The target is a resolvase/invertase-type recombinase catalytic domain-containing protein from a Deltaproteobacteria bacterium.

Target sequence: METKKLRVAIFSRLYSKDNLPIPRQKERLREEVWSRGYEIVAEFWEEDLPPDLPLEERRELKRFMTAVWNNALNIDGVFIIDFENLSLISRKEYLNLMIFFEQNDIMVITREGIYCPDEWMAGLSF

Starting nanobody, numbered sequentially along the chain: QVQLQESGGGLVQAGGSLRLSCAASGSDLSGFAMGWYRQAPGKQREFVAISYFEVTAYAGSVKGRFTISRDNAKNTVYLQMNSLEPEDTAVYYCNVKMKKERYWGQGTQVTVSA

The predicted pose of the binder on its target:
């Protein structure tokens, strides 16, 4: 009996000033996702972006959202390191992005846990 | 049930401008992504633009010439089309995606003459 792997995209901000070179950072994240038994179907990397860019200026994040909107990806979830790695400039932007994922049935997978759409919508601050 | 009604299409000379409107009824769509697609005769329907809160994105062929915007109080999305070219000739469709279900308008014809 074949079990279907979850299909995920990776989104992460990466920094070349880290001791680990960017290609090695990507490789480590891929290995982490594979070790969880997921299938990686797309990767979206923001390399050395300045902090505090508004969401409208985040080219890779917008490319991901557009691909989800167009049904160009057939994914169950997005893997991110954590919510701080998203580096959005305001709570409003975080809320809007999370609502977008909920509206498209995208699980948010982090190192700390898996946040299903129904689950985190129930846990969000009012 | 969500219903979408496009308007503003027509015949325009190359280099001209048009503004399309898409009025929504049956539900408040302010929290959902809305977009425009187009279909030229004999071609597949293609993405034009998406608006979601403060985020917008465009197909490469229209970037810099078209602008999507929204008026949530009127439950309406707009597409401002400038510097129109004959290859922009198509039926333009408004749509919204709610969860995995997509709702479409009937379309409005845009014809750009040389």
């Amino acid at each position: 009996m074949e079990t279907k792997k979850l299909r995920v995209a990776i989104f992460s901000r990466l920094y070349s000033k880290d001791n680990l070179p960017i290609p090695r950072q990507k490789e480590r994240l891929r290995e982490e996702v594979w070790s969880r038994g997921y299938e990686i179907v797309a990767e979206f990397w923001e390399e050395d972006l300045p902090p505090d860019l508004p969401l409208e200026e985040r080219r890779e994040l917008k490319r991901f959202m557009t691909a989800v909107w167009n049904n160009a990806l057939n994914i169950d979830g997005v893997f991110i390191i954590d919510f701080e790695n998203l580096s959005l400039i305001s709570r409003k932007e975080y809320l809007n992005l999370m609502i977008f994922f909920e509206q498209n049935d995208i699980m948010v997978i982090t190192r700390e846990g898996i946040y299903c759409p129904d689950e985190w919508m129930a846990g969000l601050s009012f | 049930q969500v219903q979408l009604q496009e308007s503003g299409g027509g015949l325009v000379q190359a280099g001209g401008s048009l503004r399309l409107s898409c009025a929504a009824s049956g539900s408040d769509l302010s929290g959902f992504a809305m977009g425009w697609y187009r279909q030229a005769p004999g071609k597949q329907r293609e993405f034009v633009a998406i608006s979601y809160f403060e985020v917008t994105a465009y197909a490469g062929s229209v970037k810099g010439r078209f602008t999507i915007s929204r008026d949530n109080a009127k439950n309406t999305v707009y597409l401002q089309m400038n510097s129109l070219e004959p290859e922009d000739t198509a039926v333009y469709y408004c749509n919204v995606k709610m969860k995995k279900e997509r709702y479409w308008g009937q379309g409005t014809q845009v014809t750009v003459s040389a």

All structures and binding outcomes here are computer predictions, not measurements.

In which direction does Y52W push predicted binding? Sharply upward. In the binder's CDR2, Tyr52 lies against the target's Met65, Asn96 and Phe100. Tryptophan keeps these and adds Leu55 and Leu97, so its broader ring probably fills a hydrophobic patch better. The binder's Phe32 and Ala33 also gain contacts, while a hydrogen bond at position 52 and the salt bridge from binder Glu54 to target Lys92 disappear. This mutant becomes the running best.

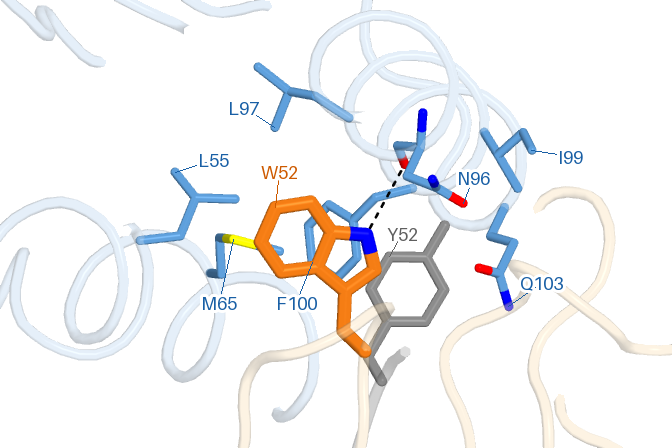
Y52W near the target's Leu55, Met65, Leu97 and Phe100, with the old side chain gray, the new one orange and target residues blue. The close-ups each come from a single predicted structure, whose polar contacts are dashed; some don't hold up in repeat predictions, and the text doesn't count them.

Where does G35Y+V55K belong: predicted stronger binder, weaker binder, or no change? Much weaker, and the model cannot place it reliably. The binder's Gly35, in CDR1, only grazes target Trp69, while Val55, in CDR2, rests against target Leu55 and Lys62. Tyrosine may lack room, or the new lysine may repel Lys62, but the two swaps cannot be judged separately.

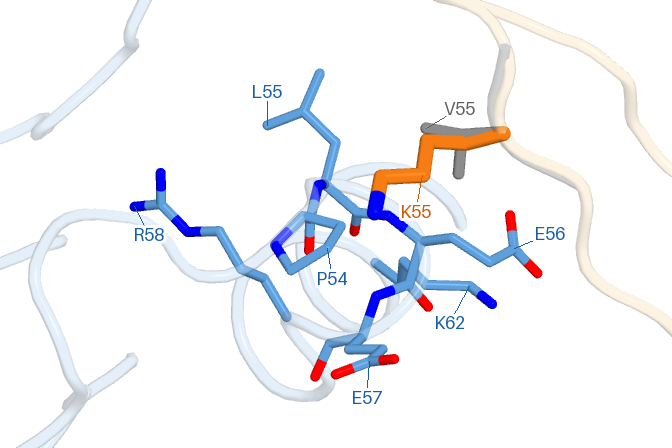
V55K laid onto the earlier design's pose, near the target's Leu55, Glu56 and Lys62.

Is predicted binding preserved, improved, or reduced following G31N? Greatly reduced. Gly31, in the binder's CDR1, hardly meets the target's Asn96 and Ile99. Asparagine gains a backbone hydrogen bond to target Gln103, but binder Ala33 loses its own, and the neighbouring contacts with target Ile99 and Phe100 vanish. The new bond seems to come at the expense of the loop's fit.

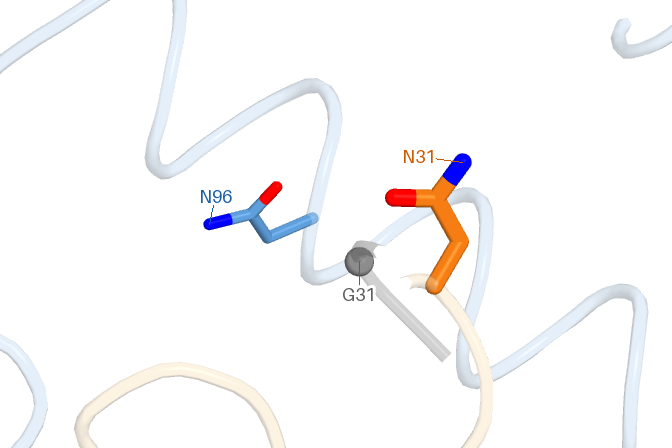
G31N beside the target's Asn96.

Is complex formation predicted to be favoured or disfavoured by A33F? Strongly disfavoured, with no dependable docking. The binder's Ala33 nestles against the target's Trp69 and Phe100, and its backbone bonds to Gln103. Aromatic neighbours often welcome another ring, but this space may only suit something small.

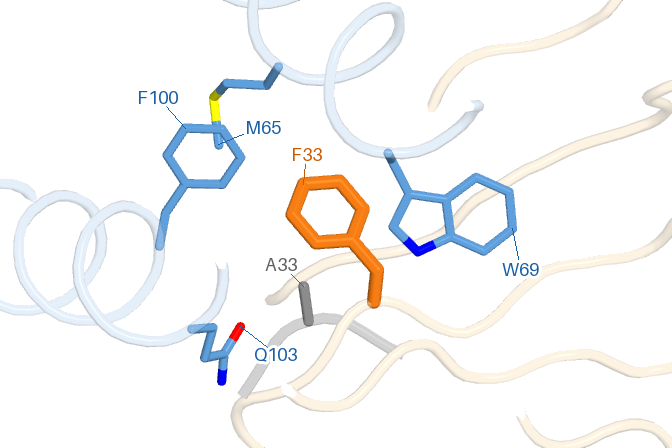
A33F among the target's Met65, Trp69, Phe100 and Gln103.

Which way does W52Y+K100R move predicted binding? Far downward. The binder shifts, and Tyr52 gives up the packing against target Leu55, Asn96 and Leu97. In CDR3, Lys100 bonds backbone to backbone with target Gln103 and lies along Asn104 and Asp105, whereas arginine merely brushes Asp105. Losing tryptophan could explain the fall, given the first mutant, though arginine may contribute.

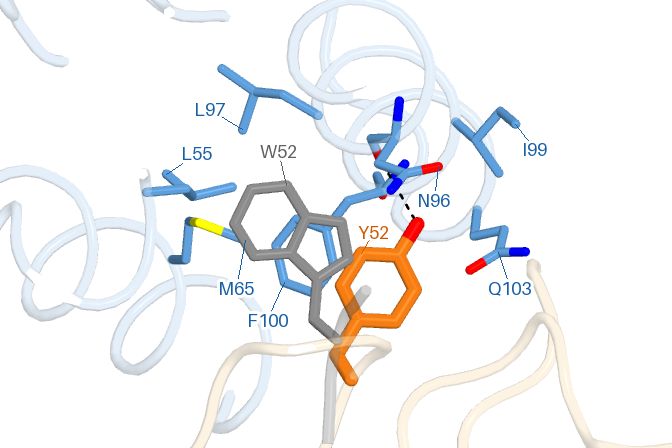
W52Y near the target's Leu55, Met65, Asn96, Leu97 and Phe100.

Is V55R expected to give a stronger binder, a weaker binder, or no change? A much weaker one, with no trustworthy placement. Arginine replaces the compact binder valine that touches the target's Leu55 and Lys62. Like the earlier lysine, it is long and positive, so crowding or repulsion from Lys62 is plausible.

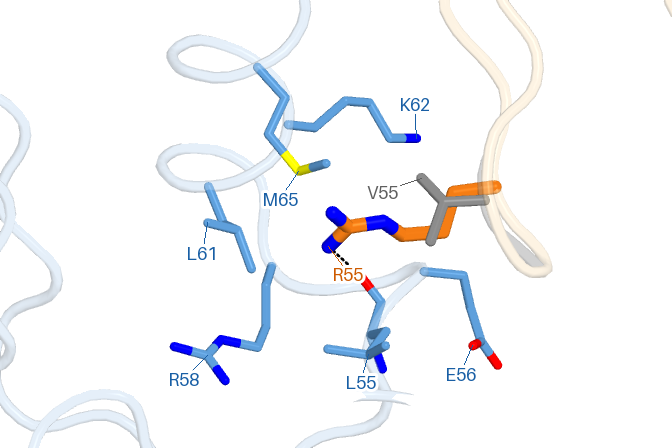
V55R near the target's Leu55, Arg58 and Lys62.

Does F32Y preserve, improve, or reduce predicted binding? It roughly preserves it. In the binder's CDR1, either ring leans on the target's Ile99 and Gln103, and the added hydroxyl finds no new partner. Phenylalanine stays.

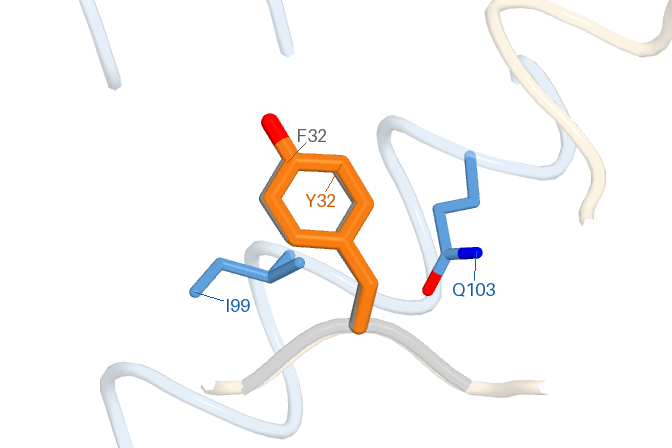
F32Y against the target's Ile99 and Gln103.

Does the model favour or disfavour the complex after G31N+K100G? It favours it. The binder's Asn31 only skims target Asn96 and Ile99, as glycine did. Gly100 sheds the contacts with target Asn104 and Asp105 but keeps the backbone bond to Gln103, and binder Lys97 now settles against Asn104. Since G31N alone fared badly, glycine may be letting CDR3 sit better, but K100G is never tried alone. Both swaps enter the running best.

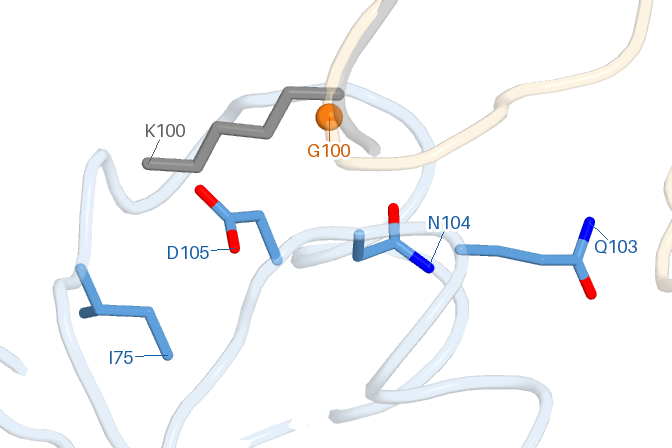
K100G near the target's Gln103, Asn104 and Asp105.

In which direction does W52R push predicted binding? Steeply downward, leaving the docking uncertain. The binder's Trp52 covers the target's Leu55, Met65, Leu97 and Phe100. Arginine is also large, but it would bring a charge into these oily surroundings, which suggests that size alone is not enough.

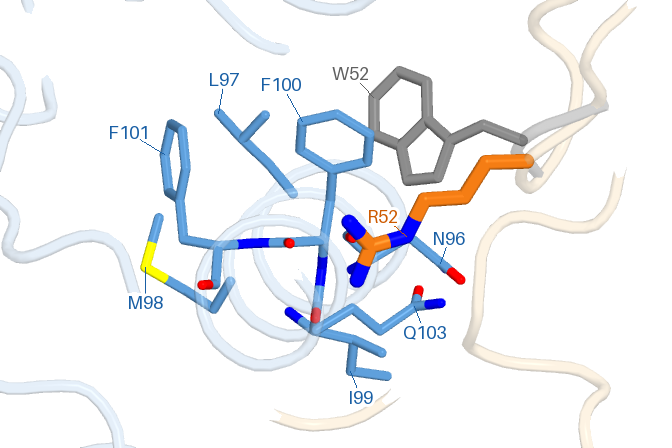
W52R laid onto the earlier design's pose, near the target's Asn96, Leu97 and Phe100.

Which prediction fits A57K: stronger binder, weaker binder, or no change? Much weaker, and no convincing complex emerges. Ala57, in the binder's CDR2, sits at the edge of contact with the target's Lys62 and Thr66. A lysine here would approach Lys62 and nearby arginines, making charge repulsion a likely cause.

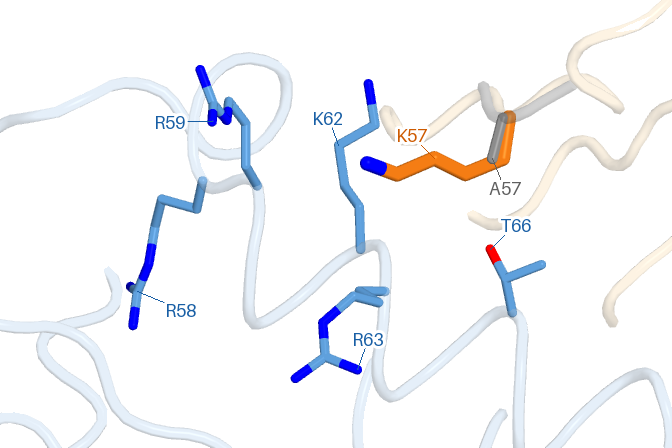
A57K laid onto the earlier design's pose, near the target's Arg59, Lys62, Arg63 and Thr66.

Is computed binding preserved, improved, or reduced following F32D+K97L? Heavily reduced, with the binder's position in doubt. Aspartate removes the ring that meets target Ile99 and Gln103. Leucine removes a CDR3 amine from a network of hydrogen bonds with the backbone of target Val68 and Trp69 and with Asn71 and Asn104. Either loss could be responsible.

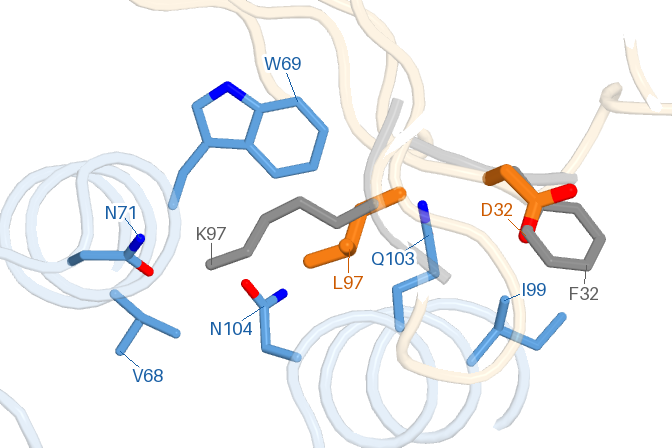
F32D+K97L laid onto the earlier design's pose, near the target's Val68, Trp69, Asn71, Ile99, Gln103 and Asn104.

Is the modelled complex favoured or disfavoured by W52Y+G100R? Strongly disfavoured, and no reliable arrangement is found. The binder trades away the indole that reaches target Leu55 and Leu97, and puts a long side chain where glycine bonds to target Gln103. The same two residues fared poorly together before, and their shares remain unresolved.

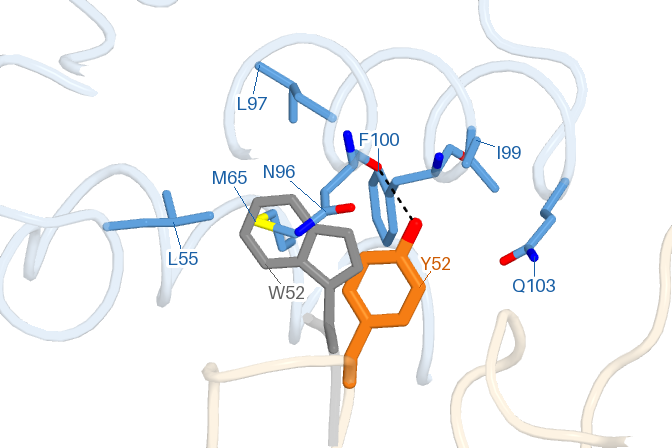
W52Y near the target's Leu55, Met65, Leu97 and Phe100.

Where does F32H send predicted binding? Nowhere; it stays about level. Histidine retains the binder's contacts with the target's Ile99 and Gln103. With three different rings performing alike, a flat side chain seems sufficient here. The running best keeps Phe32.

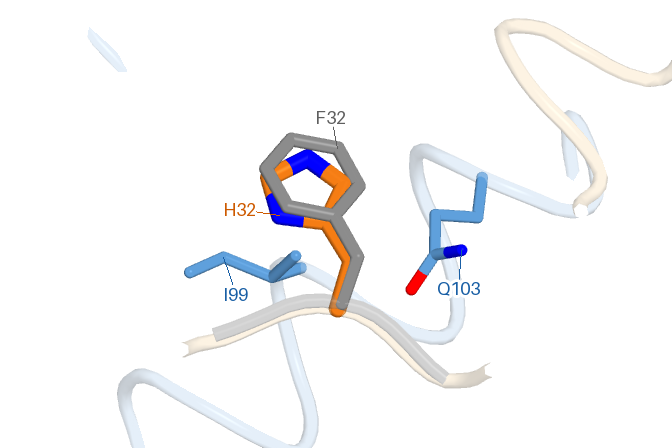
F32H against the target's Ile99 and Gln103.

How does M98L sort in the predictions: stronger, weaker, or no change? Essentially no change. Methionine and leucine at this binder CDR3 position both make only glancing contact with target Gln103, so little seems at stake. Met98 remains.

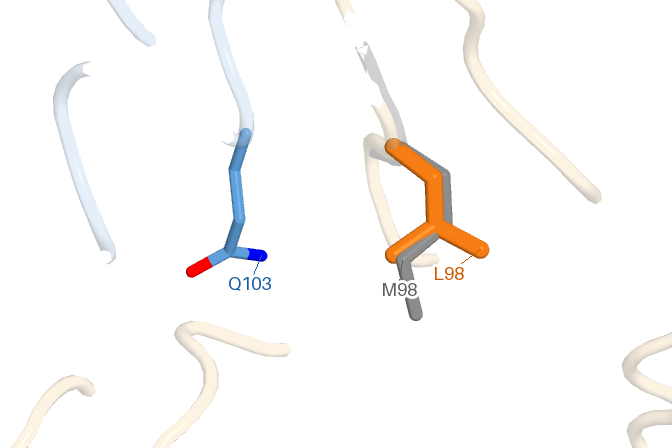
M98L beside the target's Gln103.

Is predicted binding preserved, improved, or reduced by K97W? Severely reduced, without a credible placement. The binder's Lys97 lies along target Trp69 and Asn104 while bonding to several polar groups. Tryptophan offers a ring to Trp69 but cannot reproduce the amine's bonds. As with leucine, losing that network is a likely problem, here perhaps worsened by bulk.

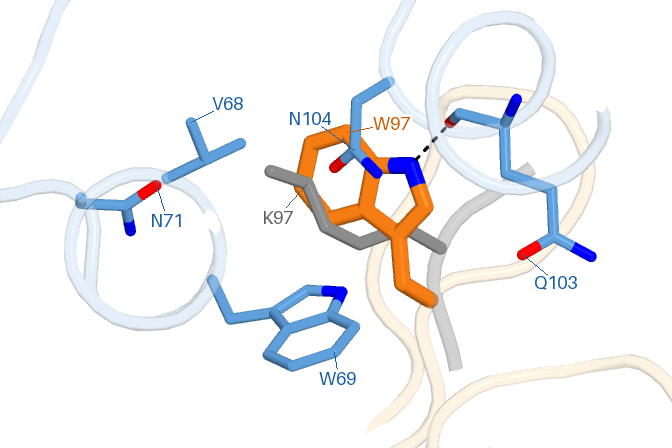
K97W among the target's Val68, Trp69, Asn71, Gln103 and Asn104.

Does A33F+E54K favour or disfavour the predicted complex? It strongly disfavours it. The binder's Phe33 keeps alanine's contacts and adds target Met65, while Lys54 finds no lasting partner where glutamate grazed target Glu56. Binder Phe47 loses target Trp69, and binder Thr56 loses its bond to Glu56. The larger ring may be wedging the surfaces apart, in keeping with A33F alone, though lysine's part is unknown.

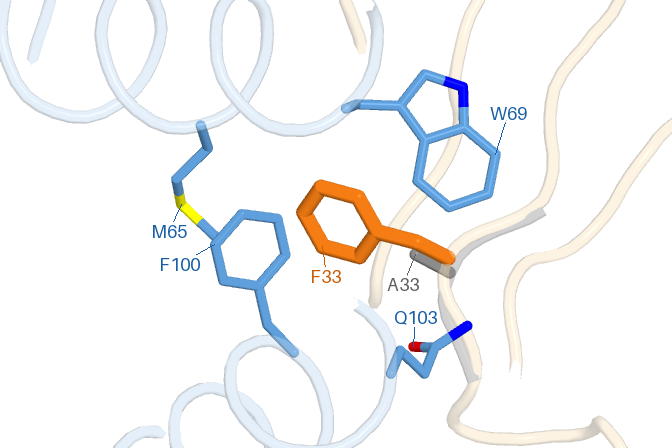
A33F near the target's Met65, Trp69, Phe100 and Gln103.

In which direction does A57D push predicted binding? Upward. Where the binder's alanine scarcely reached, aspartate presses against target Lys62 and hydrogen-bonds to Thr66. Lysine here did far worse, so a negative charge probably suits this positive stretch, although no salt bridge appears. The swap joins the running best.

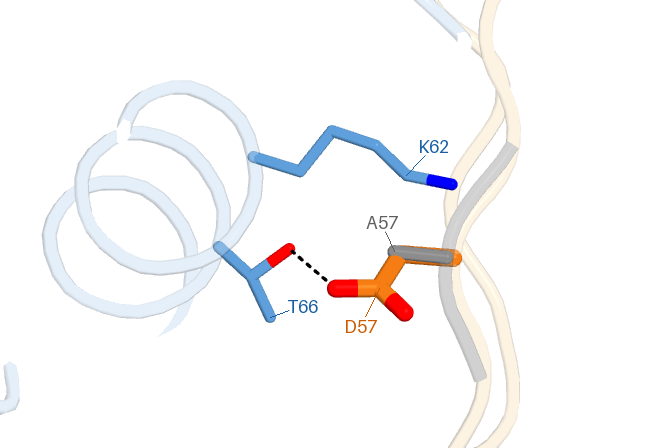
A57D beside the target's Lys62 and Thr66.

Is K99H a predicted stronger binder, weaker binder, or no change? About unchanged. In the binder's CDR3, histidine loses lysine's salt bridge to target Asp118 but gains a hydrogen bond to Glu102, keeping the packing there and the backbone bond to Gln103. The exchange may simply balance out, and Lys99 stays.

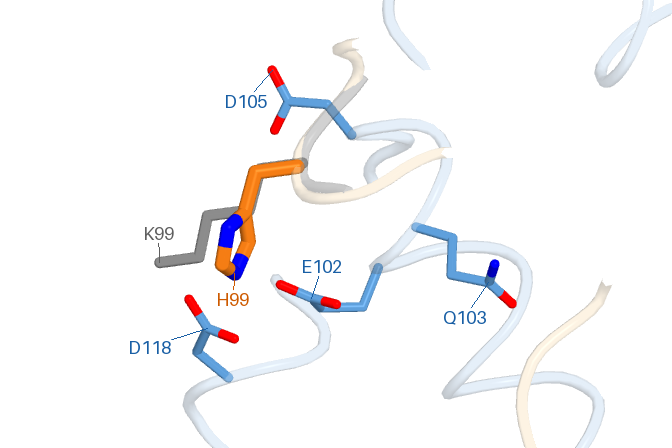
K99H near the target's Glu102, Gln103 and Asp118.

The best design overall carries G31N+Y52W+A57D+K100G and is predicted to bind far better than the starting nanobody, with a confidently modelled interface.

Final sequence: QVQLQESGGGLVQAGGSLRLSCAASGSDLSNFAMGWYRQAPGKQREFVAISWFEVTDYAGSVKGRFTISRDNAKNTVYLQMNSLEPEDTAVYYCNVKMKGERYWGQGTQVTVSA

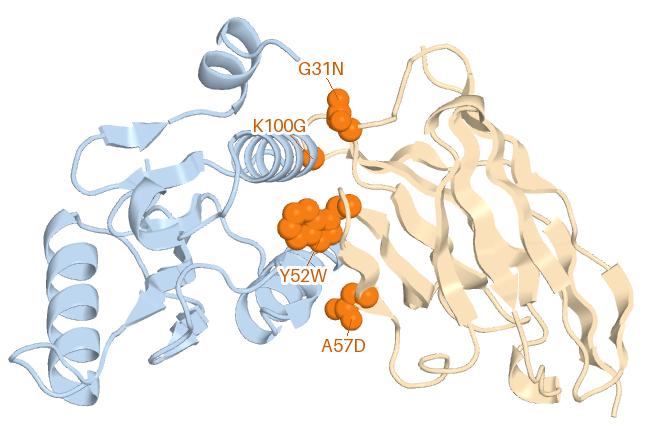
The final complex, with the target pale blue, the binder pale orange and side chains that differ from the start as orange spheres.

What, then, does this target want from a binder? The predictions favour a broad hydrophobic ring, Trp52, over the target's Leu55, Met65, Leu97 and Phe100. They favour a small Ala33 against target Trp69 and Phe100, and Lys97 bonding to target Val68, Trp69, Asn71 and Asn104. Near target Lys62 and Thr66, they favour a compact Val55 and an acidic Asp57. Target Gln103 holds the backbones of CDR1 and CDR3, while the binder's untested framework residues Tyr37 and Phe47 meet target Asn70.

Binder position 32 accepts phenylalanine, tyrosine or histidine, and positions 98 and 99 tolerate the swaps tried. Asn31 is supported only together with Gly100. The predictions argue against positive side chains at binder positions 52, 55 and 57, a bulky ring at 33, and a hydrophobic replacement for Lys97.